# A helical minibinder against a Meloidogyne CYTH protein

The target is a CYTH domain-containing protein from Meloidogyne: MDNNKSICHKNNNNKIILKSFLPLFRFAQTKRYLSVKIKVNDEEEAMQWKLFSLTDSLGLVTTSEEIFYRVPKGQLKIRFAHPGKDIGELISISVQNSSIDHDSKSLGKFLHFFEARTSTLKEAGQFRHTLGLCLEELAIIRKKRKTFILGSVNFHLDIVDGLGTFLDIEIHPQEKNDKIDENKLFFKAQELLKQLNISTNSLLFYSSYLELFLRGEEKREESDESAFSDESVAT

The starting binder has 73 residues: GYEEEERTFDEFEAELLRRIASSGGKAKKDLEMYLDALRVFRRKFRRKVREGEFDKAMEIFNYMDDMLKEKLK

A model of the two together, with the target as the first chain:
Amino acid sequence: MDNNKSICHKNNNNKIILKSFLPLFRFAQTKRYLSVKIKVNDEEEAMQWKLFSLTDSLGLVTTSEEIFYRVPKGQLKIRFAHPGKDIGELISISVQNSSIDHDSKSLGKFLHFFEARTSTLKEAGQFRHTLGLCLEELAIIRKKRKTFILGSVNFHLDIVDGLGTFLDIEIHPQEKNDKIDENKLFFKAQELLKQLNISTNSLLFYSSYLELFLRGEEKREESDESAFSDESVAT
Amino acid sequence: GYEEEERTFDEFEAELLRRIASSGGKAKKDLEMYLDALRVFRRKFRRKVREGEFDKAMEIFNYMDDMLKEKLK
Repeated sequence: MDNNKSICHKNNNNKIILKSFLPLFRFAQTKRYLSVKIKVNDEEEAMQWKLFSLTDSLGLVTTSEEIFYRVPKGQLKIRFAHPGKDIGELISISVQNSSIDHDSKSLGKFLHFFEARTSTLKEAGQFRHTLGLCLEELAIIRKKRKTFILGSVNFHLDIVDGLGTFLDIEIHPQEKNDKIDENKLFFKAQELLKQLNISTNSLLFYSSYLELFLRGEEKREESDESAFSDESVAT
Repeated sequence: GYEEEERTFDEFEAELLRRIASSGGKAKKDLEMYLDALRVFRRKFRRKVREGEFDKAMEIFNYMDDMLKEKLK
């Protein structure tokens, strides 16, 4: 990971020039993937061993704080996942239209296709402050994440503050052609859910922890009947 | 090589089987989960040893050893 001590300790023309350009060069990555989220009640440890068995990972643990902004399109957040370092990630996420089956008994309504663009931020705290002058901070979501990797699949076992424990399965396309084969990703999701013996009753209709967080806020504000959104998940 | 580690795997398995035989309900289910995990740890440990990844093999073993000592005490 980058170390900024040389900027603080030395005044060198070559180092000054190089360090002055580093904040201007952000590394951006665009990822397209299918996601399914599963509520993991009191079975977190059992799920951890299933994932360890399925993968060659011991589970990489990260802790993050994500600040979500109210924006007119998509989802925008800053992720802080490097304790003690002023480094973050600016992430935009859009939900892609899917041609997957609309049958009410199909898994398709629980599977979400995302396009996410991630840019690394130096001085992320100041960037958050600047955005906060112009954009409303909609929510702050904190989680402890354990990640297991199997090829192009990421299994995230998440303990999300105030929301509970979840498994987020991200399936990335392997081919680099100009078209994502949605049916191939859908089939892979079905196979993984079967291998992990995950019931459809555990699947989340909502695609993000932000949605879950905001629904929890509505319930505390005396909007119990607004929870009929949960009834639509049952269909 | 690695006879001490294999003996430790044997000892954990024997202990788990003994506790399973004298337990029921949720306690028995938890112990059965640990036995399954132990067997997975052992298989992956042996694979890393065969592949010559000895540091990773010991990482797996020490993780298992620490975890089971805590859970079984």

The site comprises the target's helical residues E45, A46, Q48, W49, F52 and S53, and its loop residues D56 and L58. It offers an aromatic and aliphatic surface flanked by acidic groups, which the binder faces with helices 2 and 3. All structures and binding changes here are computed predictions, not observations. Every swap is in the binder, and each variant is built on the current lead and compared with it.

## Around target W49 and E45

With A37→Y/M67→F introduced, predicted affinity falls. Binder A37, on helix 2, and M67, on helix 3, both rest against target W49, whereas the variant has no reliable placement. Two added rings may crowd the tryptophan, but neither swap can be blamed individually.

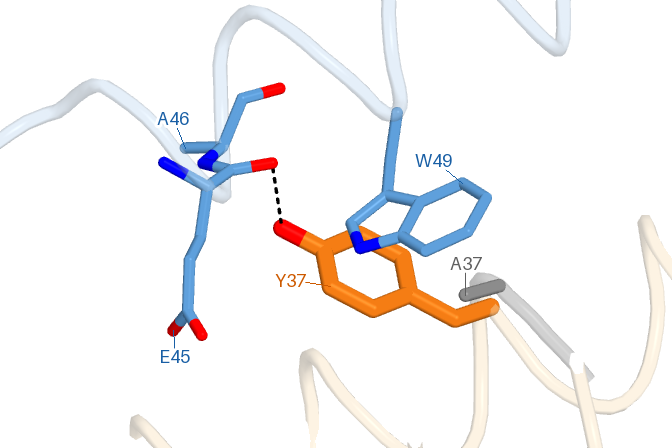
A37→Y near target E45, A46 and W49, with the old side chain gray, the new one orange and target residues blue. Only one of the repeated predictions is pictured each time, with dashes for its possible hydrogen bonds; a bond that most other predictions lack is treated as absent in the text.

The A37→E/K71→Q variant is predicted to perform worse than the current lead, and its position on the target is uncertain. It puts a carboxylate where alanine met target W49, and removes the charge through which K71, on helix 3, pairs with target E45. Either could be costly.

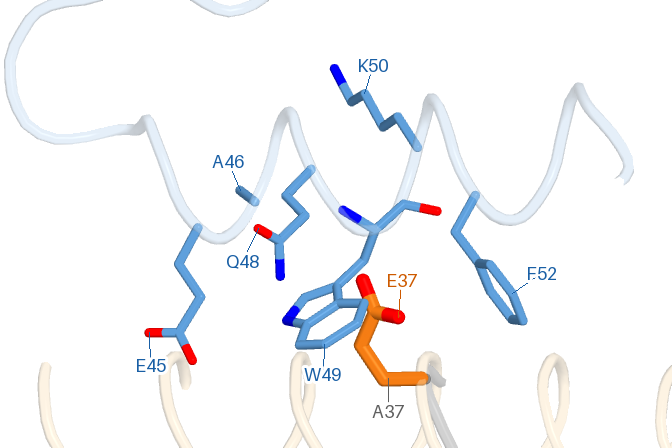
A37→E, laid onto the earlier design's pose, with target E45, A46, Q48, W49, K50 and F52.

K71→Y on its own gives looser predicted binding, again without a dependable pose. Tyrosine can donate a hydrogen bond but cannot replace lysine's salt bridge to target E45, which suggests that the positive charge matters.

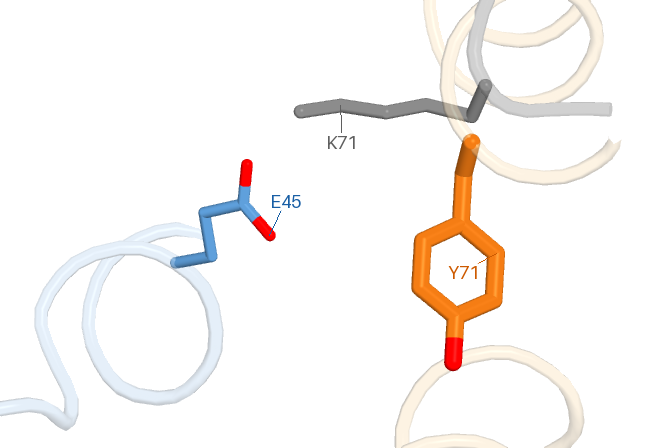
K71→Y beside target E45.

## Helix 2 and the adjoining loop

With E53→K, computed affinity holds about steady. Binder position 53 lies in the loop between helices 2 and 3, and neither side chain keeps up a contact with the target, which probably explains why reversing the charge does so little. The lead is unchanged.

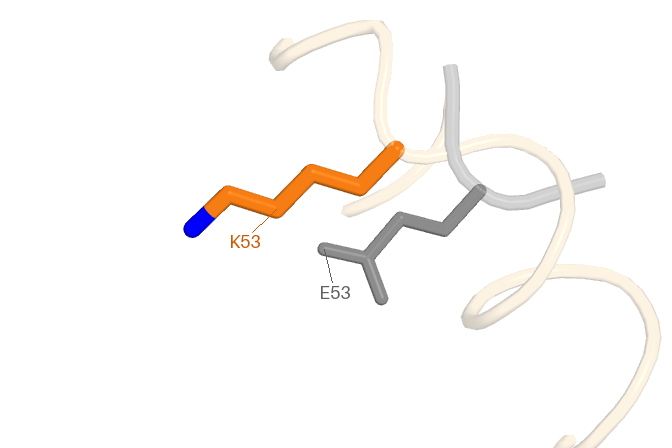
E53→K, with no target residue close enough to draw.

The K44→I variant fares worse in the prediction. Binder K44, on helix 2, lies against target F52 and S53, hydrogen-bonds to the backbone of F52 and T55, and forms a salt bridge with D56. The variant cannot be placed with confidence. Isoleucine keeps hydrocarbon but has no ammonium group, so the polar interactions are the likely loss.

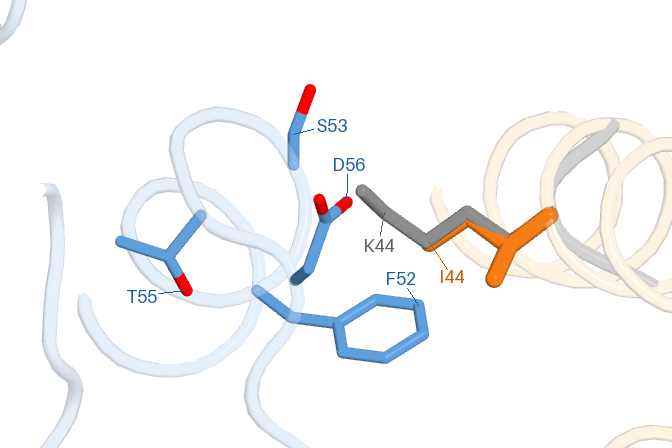
K44→I, laid onto the earlier design's pose, with target F52, S53, T55 and D56.

A27→E/A37→V is predicted to bind more tightly and becomes the current lead. Position 27, on helix 2, has no lasting target contact before or after. V37 meets target W49 as alanine did, and its extra methyl groups may fit the ring more snugly. That is a plausible source of the gain, although the two swaps are not tested separately.

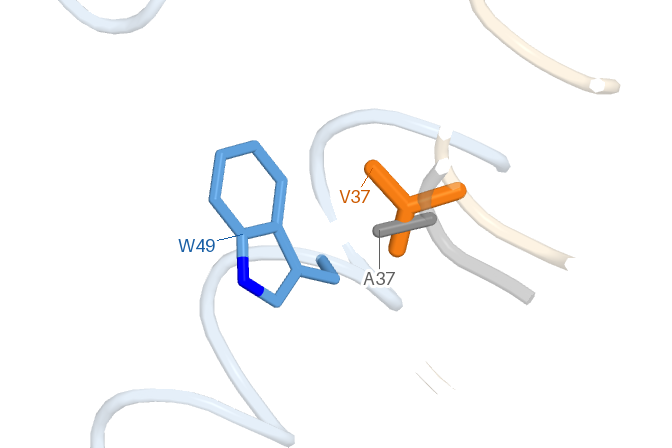
A37→V beside target W49.

With R47→M, modelled affinity drops. The arginine, on helix 2, forms a salt bridge with target D56, which methionine only grazes. A long, flexible side chain seems insufficient here without a positive charge.

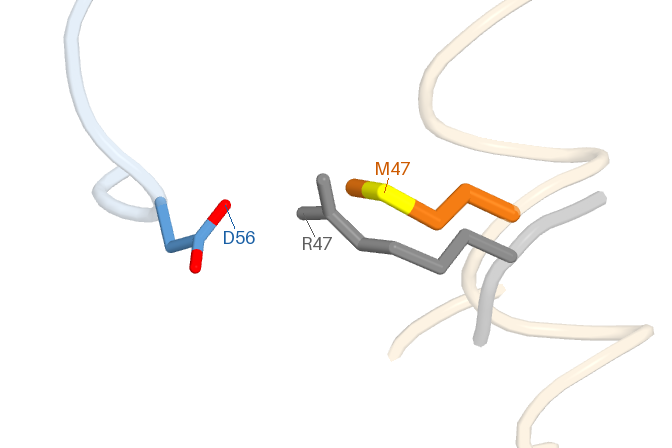
R47→M beside target D56.

The V37→W variant is predicted to perform far worse than the current lead. Valine's contact with target W49 gives way to an uncertain pose. Together with the earlier variants containing tyrosine, glutamate and valine here, this suggests a tight space suited to a small nonpolar residue.

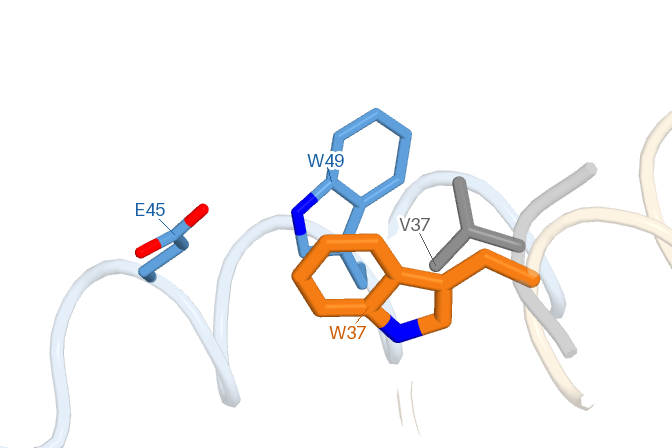
V37→W near target E45 and W49.

V40→L gives tighter computed binding and is carried forward. Both side chains sit on helix 2 against target F52 and S53, but leucine reaches farther and may fill the space better.

The surrounding contacts also shift. Binder F41 now reaches target L58, while M33 loses touch with target W49. Binder K44 settles against target D56 and trades its backbone hydrogen bonds to F52 and T55 for one to S53. The gain may therefore reflect a reseating of the helix as well as local packing.

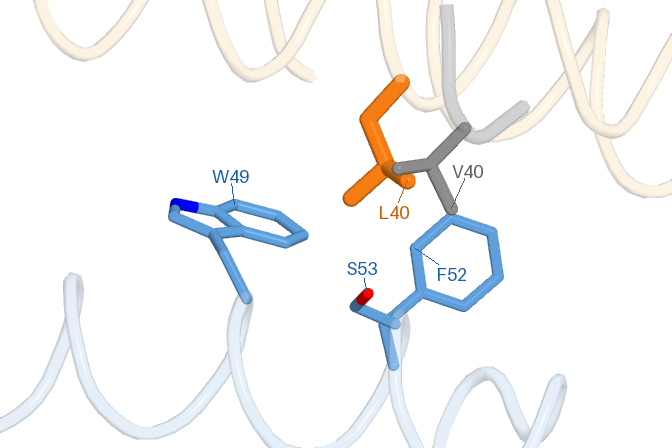
V40→L with target W49, F52 and S53.

## Where helices 2 and 3 meet the target

With Y63→W, predicted affinity falls sharply. In the current lead this helix 3 tyrosine lies against target W49 and L58 and hydrogen-bonds to target Q48. The variant has no trustworthy pose. Tryptophan is larger and places its hydrogen-bond donor differently, so it may preserve neither the fit nor the polar contact.

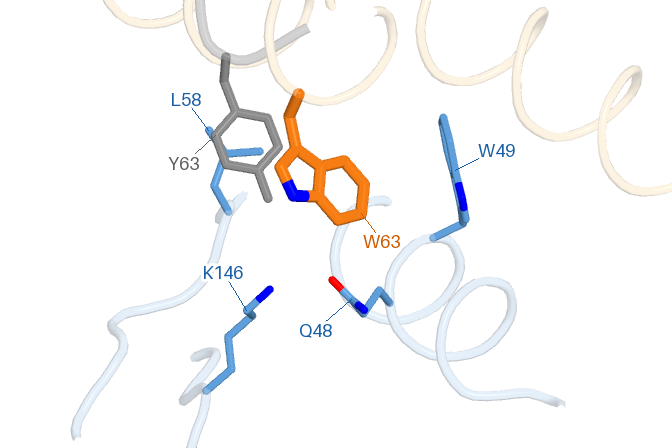
Y63→W with target Q48, W49, L58 and K146.

The M33→R/K71→N variant does far worse in the model. Binder M33, on helix 2, nestles against target E45 and A46, whereas arginine merely brushes E43 and A46. N71 loses the salt bridge to E45 and finds no steady partner. This agrees with the other losses of K71, but the contribution of each swap is unresolved.

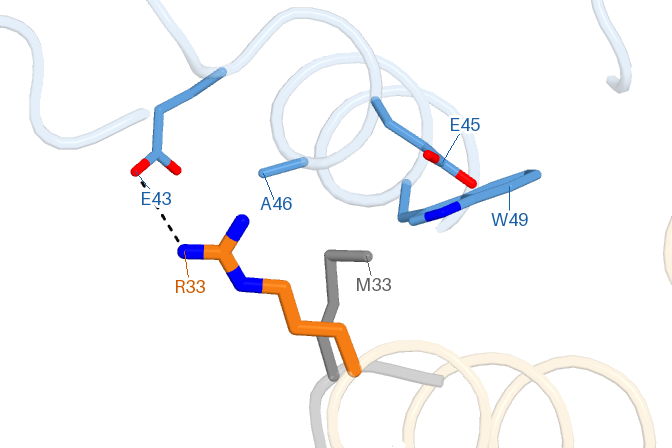
M33→R with target E43, E45, A46 and W49.

I60→V is expected to bind far more loosely. Binder I60, on helix 3, only skims target F52 and L58, yet removing a single carbon leaves the pose uncertain. Such light contacts do not readily explain so large an effect. The side chain may also support the binder's own helical packing.

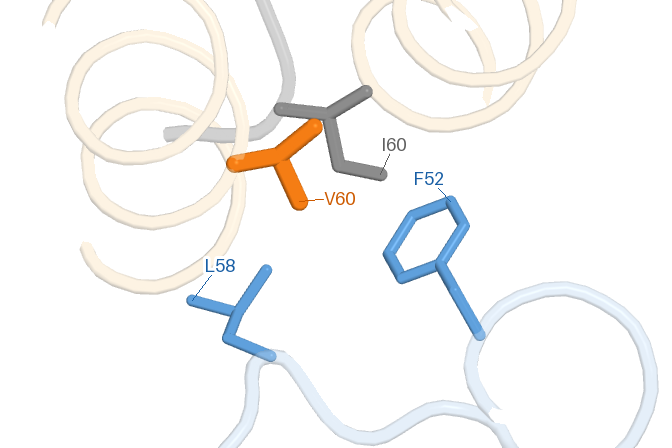
I60→V near target F52 and L58.

With L40→M/I60→G, computed affinity drops steeply, and no convincing pose emerges. Flexible methionine replaces the leucine against target F52 and S53, while glycine removes the side chain near F52 and L58 and tends to destabilize helices. Since shortening position 60 is already unfavorable, this result cannot establish that methionine is unsuitable at 40.

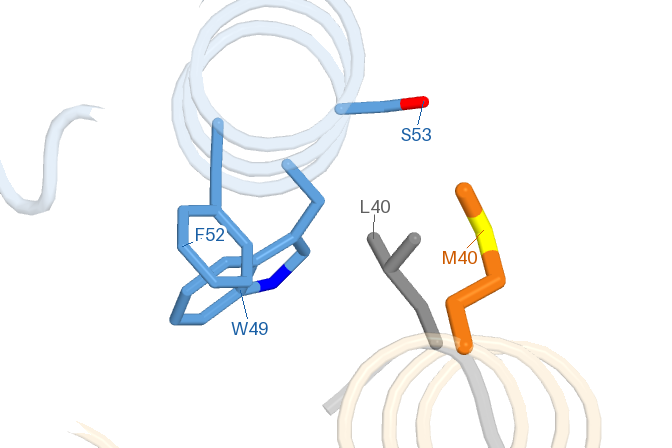
L40→M, laid onto the earlier design's pose, with target W49, F52 and S53.

The I60→F variant is predicted to perform far better and becomes the current lead. Where isoleucine hardly reached target F52 and L58, phenylalanine makes firm contact with both, and with D56. The ring appears to fill space that was left open, a reading that also fits the variants with valine and glycine here.

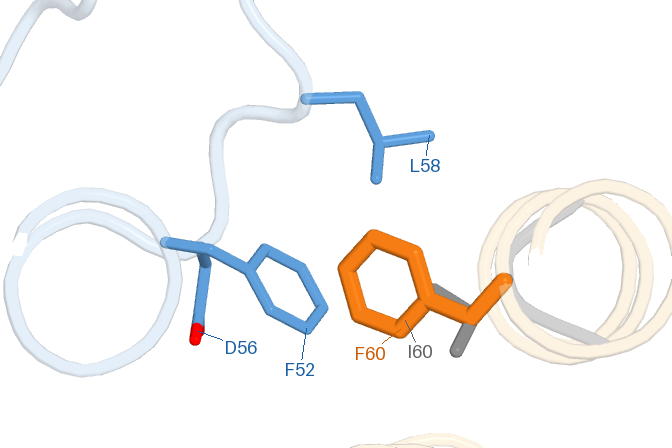
I60→F, with the old binder laid onto the new pose, beside target F52, D56 and L58.

D55→A is modelled to bind about as well as the current lead and is not retained. Neither aspartate nor alanine at this helix 3 position holds a persistent target contact, so the charge seems to matter little.

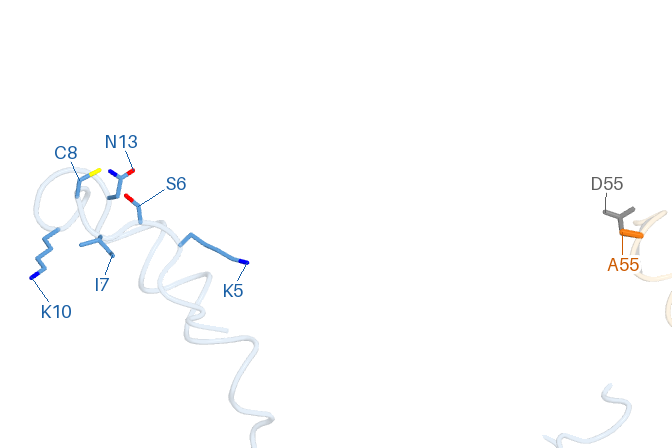
D55→A with target K5, S6, I7, C8, K10 and N13.

With F41→Y, predicted affinity falls a long way. Either ring, projecting from helix 2, contacts target W49, F52 and L58. Elsewhere, binder K48 loses a salt bridge to target D56, and binder Y63 switches its hydrogen bond from target Q48 to K146. The added hydroxyl may be hard to accommodate among nonpolar neighbors, disturbing the interactions around it.

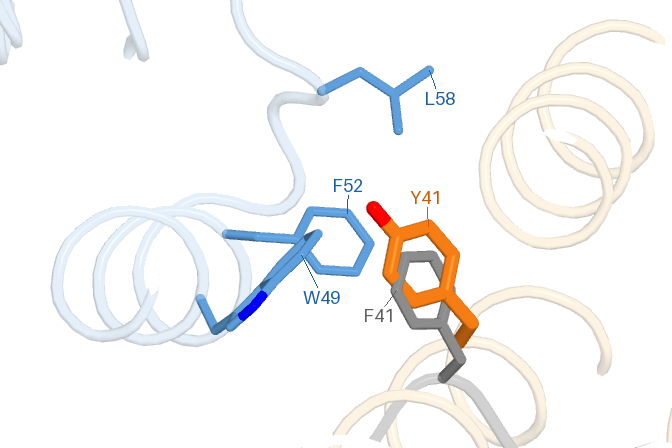
F41→Y with target W49, F52 and L58.

## Helix 1

The L17→K variant performs on par with the current lead in the prediction and is not adopted. Position 17 makes no sustained target contact as either leucine or lysine, consistent with helix 1 lying outside the interface.

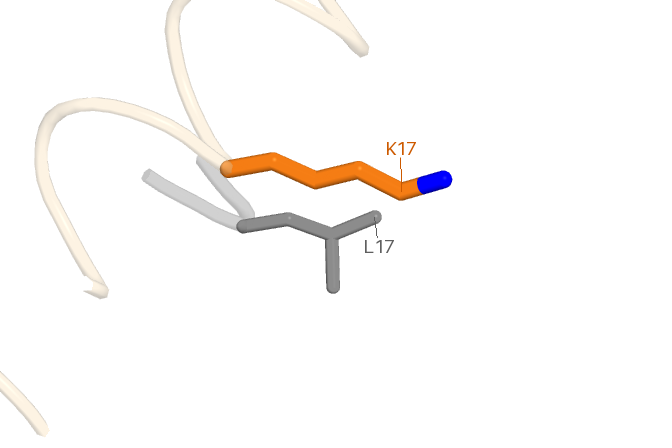
L17→K, with no target residue near enough to show.

## What the target wants

The best design carries A27→E/A37→V/V40→L/I60→F and is predicted to bind far better than the start, with a confidently modelled interface.

Its sequence is: GYEEEERTFDEFEAELLRRIASSGGKEKKDLEMYLDVLRLFRRKFRRKVREGEFDKAMEFFNYMDDMLKEKLK

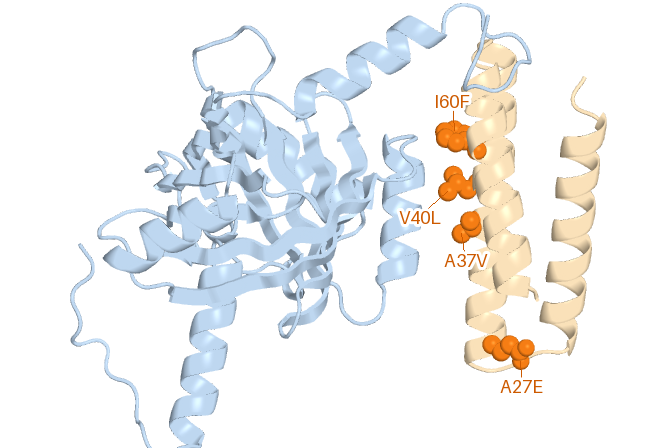
The final complex, with the target pale blue, the binder pale orange and side chains that differ from the start as orange spheres.

The predictions favor a closely fitted nonpolar center over target W49, F52 and L58. On the binder, that means a small hydrophobic residue such as valine at 37, leucine at 40, and phenylalanine at 41 and 60. Tyrosine at 63 combines packing with a hydrogen bond to target Q48.

Around this center, the predictions favor positive charges facing the target's acids: binder K44 and R47 toward D56, and binder K71 toward E45. Binder K48 also pairs with D56, though it is never varied. Binder M33, Y34, E59 and M67 complete the interface, but none is tested alone. Binder positions 17, 53 and 55 tolerate the swaps tried.

The modelled results argue against neutralizing binder positions 44, 47 or 71, placing tryptophan at 37 or 63, adding a hydroxyl at 41, or shrinking 60. Extra bulk appears useful only where the target leaves room for it.